The surface that this nanobody covers on the dynein light chain of Triparma is formed mainly by two helical stretches and the loops beside them, and it mixes aliphatic side chains with charged and polar ones. Every structure and binding effect described here is a computational prediction, not a measurement.

Target sequence: MDDLQSSEELAFIPEQVEPLLYEAIDAVLQKESYDEDKVKGWVDQLCSLCLKSLADLQKPYKYVVTCQVMQRTGAGIHTAHSCFWNREDDNLAQVIWPSDKKGTPKDTNNSRLVCIITAVGFSL

Starting binder sequence: EVQLVESGGGLVQPGRSLTLSCAASGFTISNGFSGWYRQAPGKQRELVAAIVGDEPFYADSVKGRFTISRDNAKNSIYLQMNSLRPEDTALYYCAARDSGNPSKYWGQGTQVTVSS

Predicted starting complex, target first:
């Protein structure tokens, strides 16, 4: 029996969270193409799935998930992001799909989609 | 000794049905992501069906024909495959997470062949 939990077992670790976010993308957006009428449904499903997957980690965190789905039009996008929180134990993970990173879902359908999911964990 | 073991594959005629089962041992299947993937020769592995919590998701090619379910009491995941077509021929893998563990485990796969 393990008498102690390590701080790593209880911490929000972005590298452990990112695969959960990509799995949600694969489940909801696999073989989809941009469709303005479906975007709200996709965003709601993605947020819901990510929250359920994060809760299953059973870590002492309150989570907020945001999701953006955009049409990729070829007109480039320049963005910046910032986040502030009051505790050193709080953290976030963000994924952008499609990604060239190995092990991530691939856009085999030329979807013309971009999906950005951010998961923020507030330590309880 | 963590294992996922698929069963229920086989050779069937087009239009028939099969039920795939995936039983976990050495860990408890989480209420997070569980899924069935398939890989035909020379093709990339693709997600066929997933379930997260109570919400199922399906690839368009199988929607309306396949049904995924998870039975936590039996520590198992199922894929009901109806109206099978030759293009469903593939090696089918289940994947699931341990409750409270970020790692995903994979089965060895079960072959489904749909042929006249």
């Amino acid at each position: 029996m393990d008498d102690l939990q390590s701080s790593e077992e209880l911490a929000f670790i972005p590298e452990q969270v990112e695969p959960l976010l990509y799995e949600a993308i694969d489940a909801v957006l696999q073989k989809e193409s941009y469709d303005e009428d479906k975007v709200k449904g996709w965003v709601d499903q993605l947020c819901s799935l990510c929250l359920k997957s994060l809760a299953d980690l059973q870590k002492p965190y309150k989570y907020v998930v945001t999701c953006q789905v955009m049409q990729r039009t070829g007109a480039g996008i320049h963005t910046a992001h910032s986040c502030f929180w009051n505790r050193e134990d709080d953290n976030l993970a963000q994924v952008i799909w499609p990604s060239d990173k190995k092990g991530t879902p691939k856009d085999t359908n030329n979807s013309r989609l971009v999906c950005i999911i951010t998961a923020v964990g507030f330590s309880l | 000794e963590v294992q996922l073991v698929e069963s229920g594959g086989g050779l069937v005629q087009p239009g028939r049905s099969l039920t795939l089962s995936c039983a976990a041992s050495g860990f408890t299947i989480s209420n997070g992501f569980s899924g069935w993937y398939r890989q035909a020769p020379g093709k990339q592995r693709e997600l066929v069906a997933a379930i997260v919590g109570d919400e199922p998701f399906y690839a368009d090619s199988v929607k309306g024909r396949f049904t995924i379910s998870r039975d936590n009491a039996k520590n198992s995941i199922y894929l009901q495959m109806n109206s099978l077509r030759p293009e469903d021929t593939a090696l089918y893998y289940c994947a699931a997470r341990d409750s409270g563990n970020p790692s995903k485990y994979w089965g060895q796969g079960t072959q489904v062949t749909v042929s006249s």

Residues are numbered sequentially along each chain, not by an antibody convention, and belong to the binder unless marked as the target's. Each trial edits the best design so far, called the template, and is compared with it.

Following S103E in CDR3, the target is predicted to be bound better than by the starting design. The starting design cannot be placed reliably on the target, whereas the edited one can. E103 itself makes no consistent contact, so the contacts do not explain the gain. The variant becomes the template.

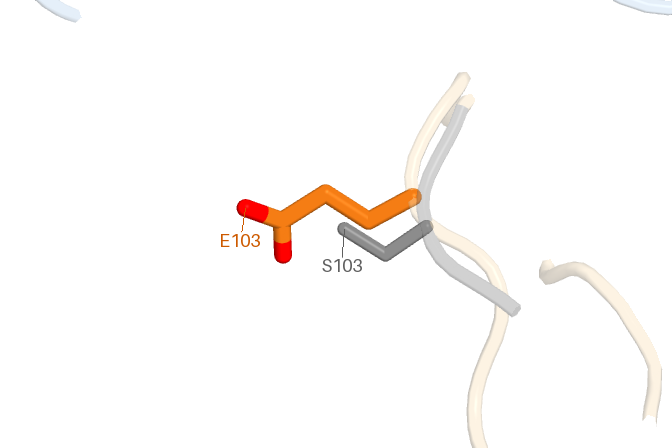
S103E is shown with the old side chain in gray and the new one in orange; target residues, blue in close-ups, are too distant to appear here. Here and below, any dashes link polar atoms that lie close in one sampled model; only those that persist from model to model count as bonds in the text.

Where S30H/F33H is made in CDR1, predicted affinity falls steeply. In the template, S30 hydrogen-bonds to target D56 and F33 lies against target E23; with both histidines, the binder has no dependable placement. A bulky ring replaces a small hydroxyl group and a polar ring replaces a nonpolar one, and either could be responsible. Neither edit is kept.

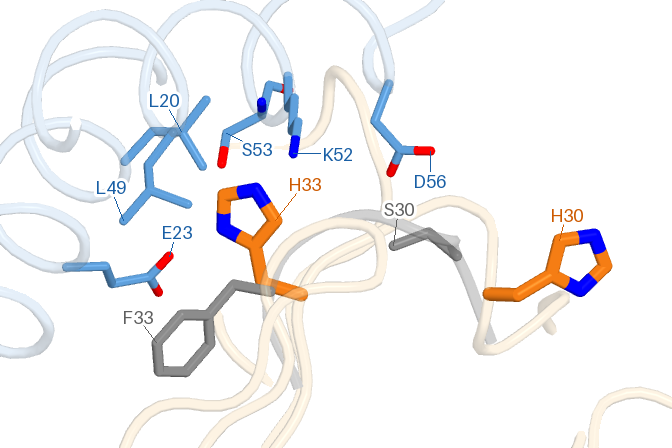
S30H/F33H is laid onto the template's pose beside target L20, E23, L49, K52, S53 and D56.

Carrying S30N, the binder forms a modelled interaction that is weaker than the template's. S30 hydrogen-bonds to target D56, but the variant's position is too uncertain to assign contacts to N30. Asparagine can also donate hydrogen bonds, which suggests that the short reach and geometry of serine matter as well as its polarity. S30 stays.

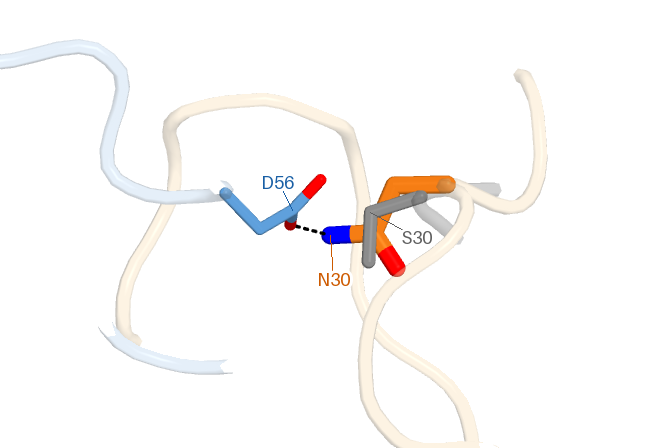
S30N is shown with target D56.

If P102Q is made in CDR3, predicted binding goes down sharply. P102 rests against target Q16 and L57, and with glutamine no reliable complex emerges. Proline offers a compact nonpolar surface and restricts the backbone, so a flexible polar residue may cost both packing and loop shape. The template is unchanged.

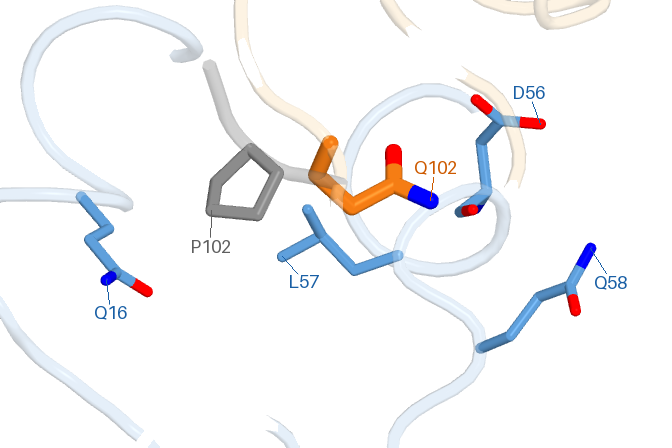
P102Q is laid onto the template's pose beside target Q16, D56, L57 and Q58.

With N31K/P102L, the binder is expected to bind much less tightly. N31 in CDR1 only grazes target D56, while P102 lies against target Q16 and L57; the variant has no well-defined placement. Nonpolar character alone may be insufficient at position 102, but the long, charged lysine could also cause the loss. Both edits are dropped.

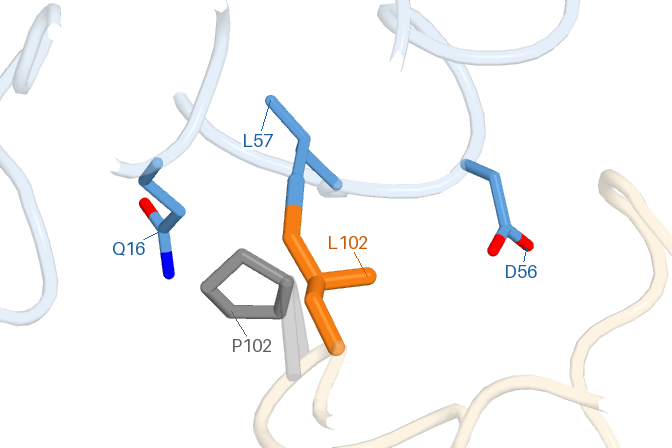
P102L is shown with target Q16, D56 and L57.

Computed affinity following G32N, with the template as reference, decreases greatly. G32 in CDR1 makes marginal contact with target D56, and the asparagine variant cannot be positioned with confidence. Glycine may be needed because there is little room for a side chain, or because the loop takes a shape that other residues adopt poorly. G32 is retained.

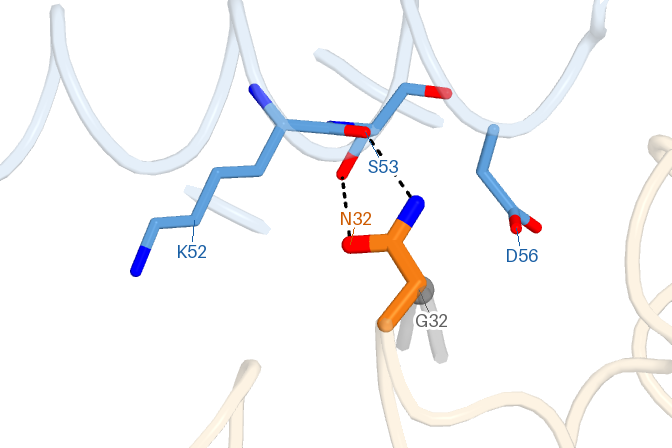
G32N is shown with target K52, S53 and D56.

Following V52I/D98G, the target is predicted to be bound better than by the template. V52 in CDR2 contacts target L49 and K52, whereas I52 keeps only the nonpolar contact with target L49. In CDR3, D98 has no consistent partner, and G98 brushes target D56. A larger aliphatic group may fit the leucine better, and removing a carboxylate may ease the approach to the aspartate, but the effects cannot be separated. Both edits enter the template.

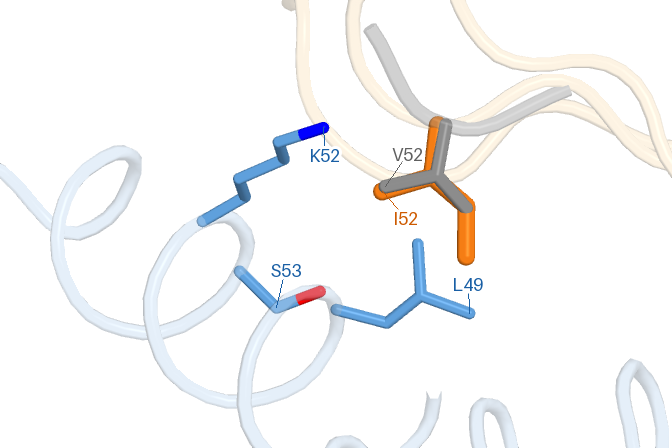
V52I is shown with target L49, K52 and S53.

Where R97S is made in CDR3, modelled affinity drops far below the template's. R97 lies against target L20 and forms a salt bridge with target E23. Serine has neither the length nor the charge to do this, which plausibly explains why the variant finds no clear binding position. The edit is discarded.

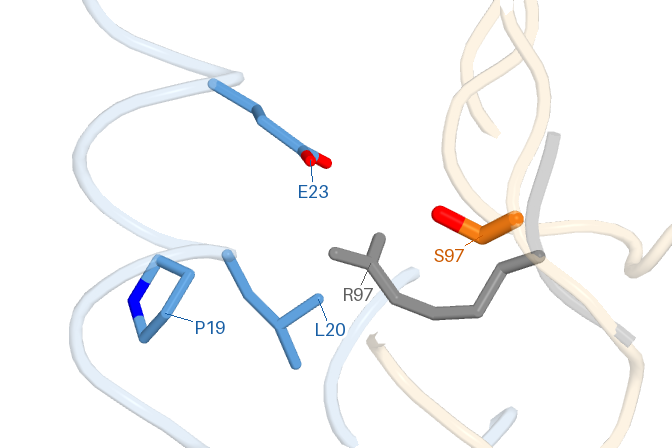
R97S is shown with target P19, L20 and E23.

Carrying A59Q in CDR2, the binder forms a predicted interaction that is stronger than the template's. A59 only just reaches target Q30, while Q59 settles against target Q30 and K31. The longer polar side chain appears to span the gap to this polar loop of the target. The edit is carried forward.

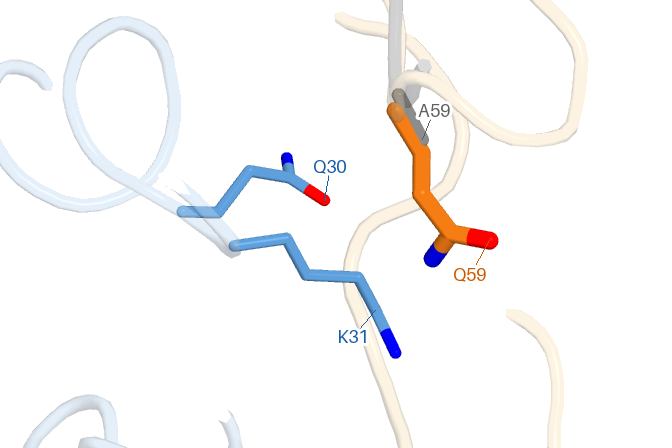
A59Q is shown with target Q30 and K31.

If S30R/E55Y is made, computed binding goes down. The hydrogen bond from S30 to target D56 gives way to a glancing contact from R30, despite the complementary charges. In CDR2, E55 hydrogen-bonds to target Q45 and forms a salt bridge with target K52, whereas the uncharged Y55 merely skims target L49. Both sites lose polar interactions, so either may contribute. The template stands.

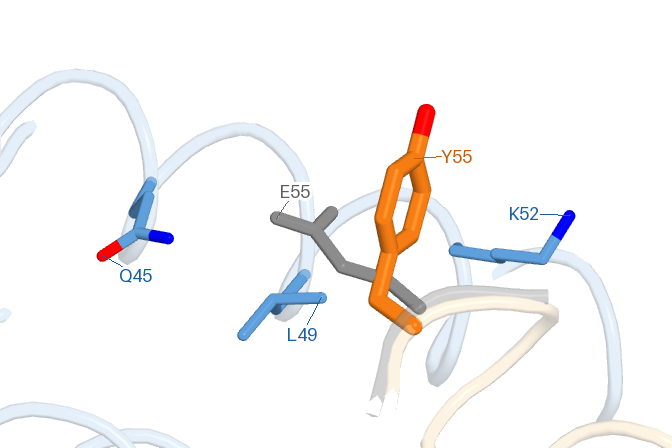
E55Y is shown with target Q45, L49 and K52.

With I52D, the binder is expected to bind far less tightly. I52 sits against target L49, and the aspartate variant has no reliable placement. Although target K52 is nearby, the likely cost of burying a carboxylate beside leucine offers an explanation, consistent with both valine and isoleucine being accommodated here. I52 stays.

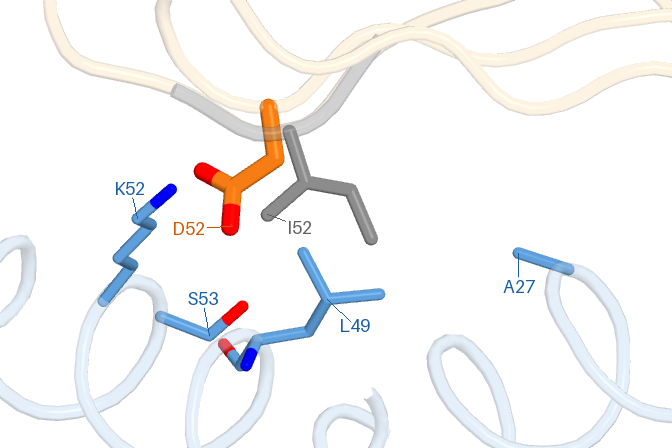
I52D is laid onto the template's pose beside target A27, L49, K52 and S53.

Predicted affinity following G32K/S99R decreases greatly relative to the template. G32 and S99 make only light contact, with target D56 and Q58 respectively, and with two long cationic side chains the binding position becomes uncertain. The result agrees with G32N in suggesting little tolerance for a side chain at position 32, although S99R may share in the loss. Neither edit is kept.

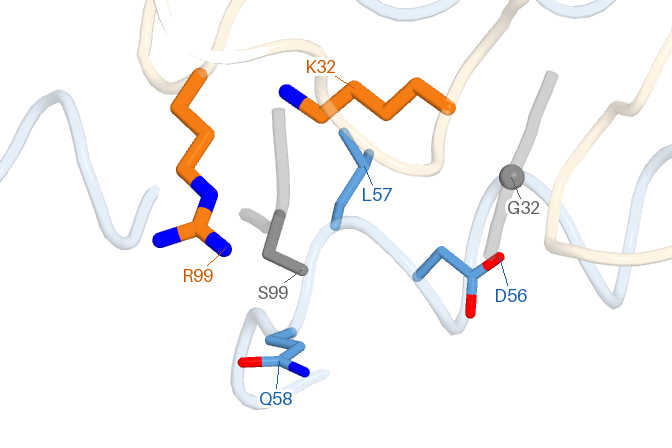
G32K/S99R is shown with target D56, L57 and Q58.

Following R97K, the target is predicted to be bound less well than by the template. K97 preserves the salt bridge with target E23 but loses arginine's contact with target L20. The penalty is smaller than with serine, which suggests that positive charge supplies part of this position's value and the broader surface of arginine supplies more. R97 is retained.

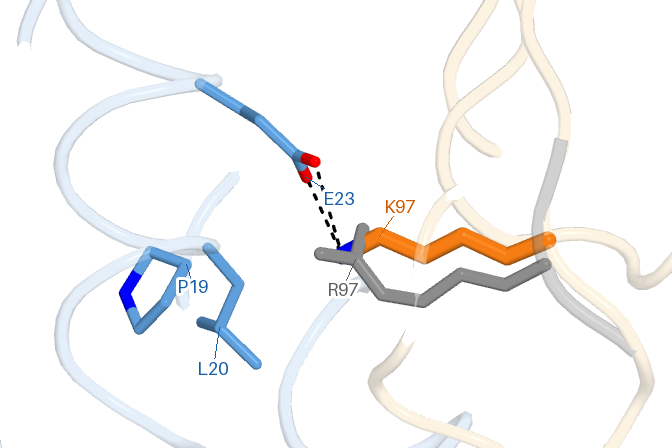
R97K is shown with target P19, L20 and E23.

Where F57L/S99G is made, computed affinity climbs. F57 in CDR2 contacts target A27, V28, Q45 and L49, while the smaller L57 keeps only target A27 and L49. S99 brushes target Q58, and G99 lightly meets target D56 as well. Leucine may fit more easily between the helical stretches, or glycine may let CDR3 settle closer; the contacts do not decide between these readings. Both edits join the template.

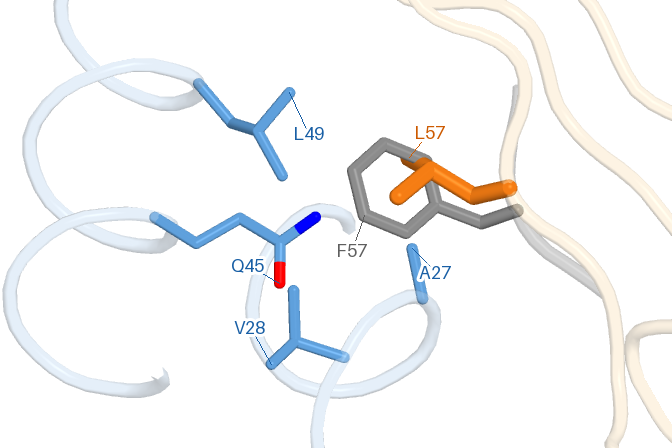
F57L is shown with target A27, V28, Q45 and L49.

Carrying L57Y/Q59A, the binder forms a modelled interaction that is weaker than the template's. Y57 adds target V28 to the contacts with target A27 and L49, while A59 gives up glutamine's packing against target K31 for a faint contact with target Q30. The unedited E55 also loses its hydrogen bond to target Q45 and its packing against target L49. Reversing the favorable A59Q probably contributes, and the aromatic ring may displace E55. Both edits are dropped.

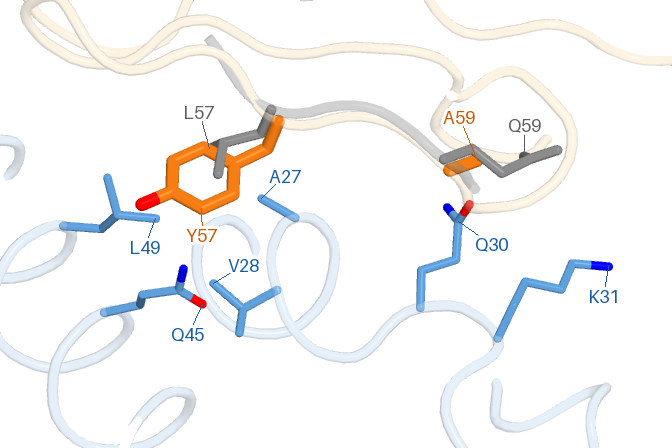
L57Y/Q59A is shown with target A27, V28, Q30, K31, Q45 and L49.

If G100H/P102Y is made in CDR3, predicted binding stays about the same. G100 forms a backbone-to-backbone hydrogen bond with target D56, whereas H100 only grazes target E9. Y102 exchanges proline's contact with target Q16 for packing against target L20, D56 and L57, plus a hydrogen bond to that aspartate. N31 also gains a backbone hydrogen bond to target D56. Gains and losses appear to cancel, and the template is unchanged.

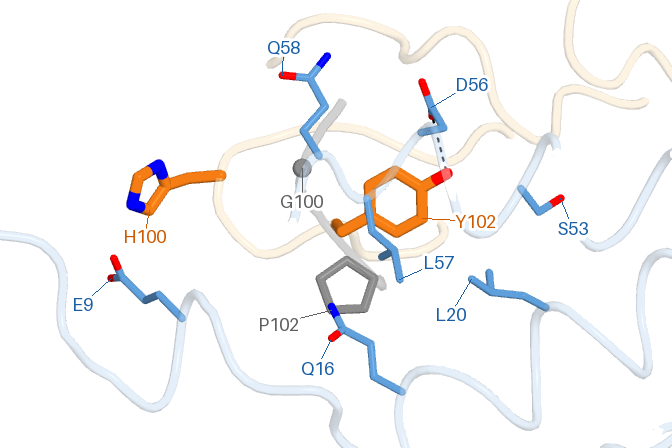
G100H/P102Y is shown with target E9, Q16, L20, S53, D56, L57 and Q58.

With G32A, the binder is expected to bind much less tightly. In this template, G32 makes a backbone hydrogen bond to target D56. A32 presses against that residue instead, and the backbone bond between G100 and target D56 also disappears. Even a methyl group seems enough to disturb the approach of both CDR1 and CDR3, in line with the asparagine and lysine variants. The edit is not kept.

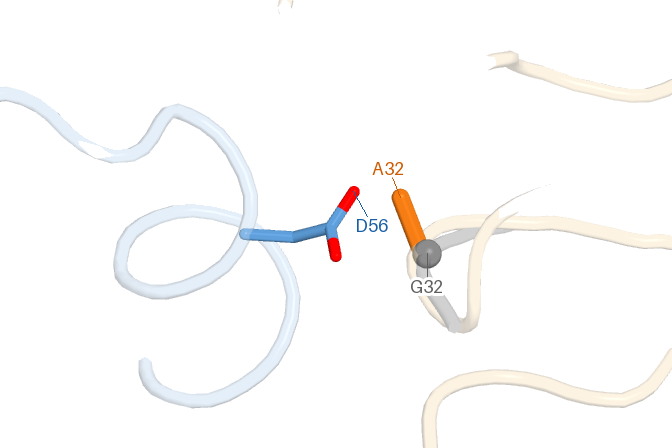
G32A is shown with target D56.

The best design overall carries V52I/F57L/A59Q/D98G/S99G/S103E. It is predicted to bind far better than the starting design, with a confidently modelled interface.

Final binder sequence: EVQLVESGGGLVQPGRSLTLSCAASGFTISNGFSGWYRQAPGKQRELVAAIIGDEPLYQDSVKGRFTISRDNAKNSIYLQMNSLRPEDTALYYCAARGGGNPEKYWGQGTQVTVSS

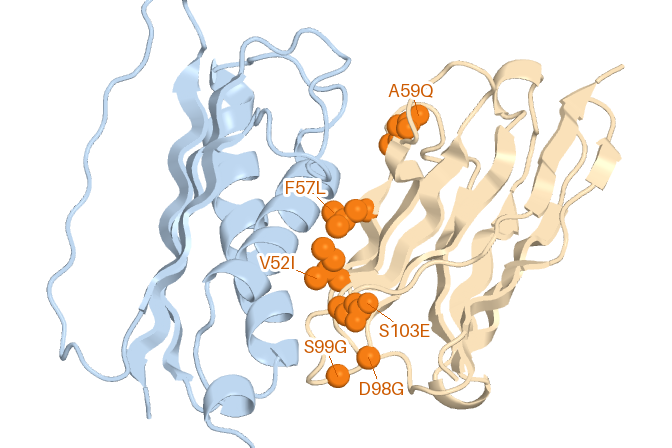
The whole final complex is shown with the target in pale blue, the binder in pale orange and the side chains that differ from the start as orange spheres.

The predictions favor a binder that approaches target D56 with small residues: serine at position 30 for its hydrogen bond, and glycines at 32 and 100 for backbone bonds. At target E23 they favor arginine at 97, which also covers target L20, accompanied by packing from F33 and a salt bridge from K104. Proline suits position 102, although tyrosine does about as well when paired with H100. E103 is favored without a steady contact, while G98 and G99 are supported only as parts of paired edits.

In CDR2, the favored design has aliphatic residues at 52 and 57 against target L49, glutamate at 55 for target Q45 and K52, and glutamine at 59 to reach target K31. The framework adds contacts that no trial tests: E46 pairs with target K31, L47 meets target D26, A27 and Q30, and D60 lies near the like charge of target E32.

The predictions argue against any side chain at 32, larger residues at 30, a carboxylate at 52, shorter residues at 97 and glutamine at 102. A nearby opposite charge or an added contact is not enough to raise predicted affinity on this surface, where fit and existing hydrogen bonds appear to matter more.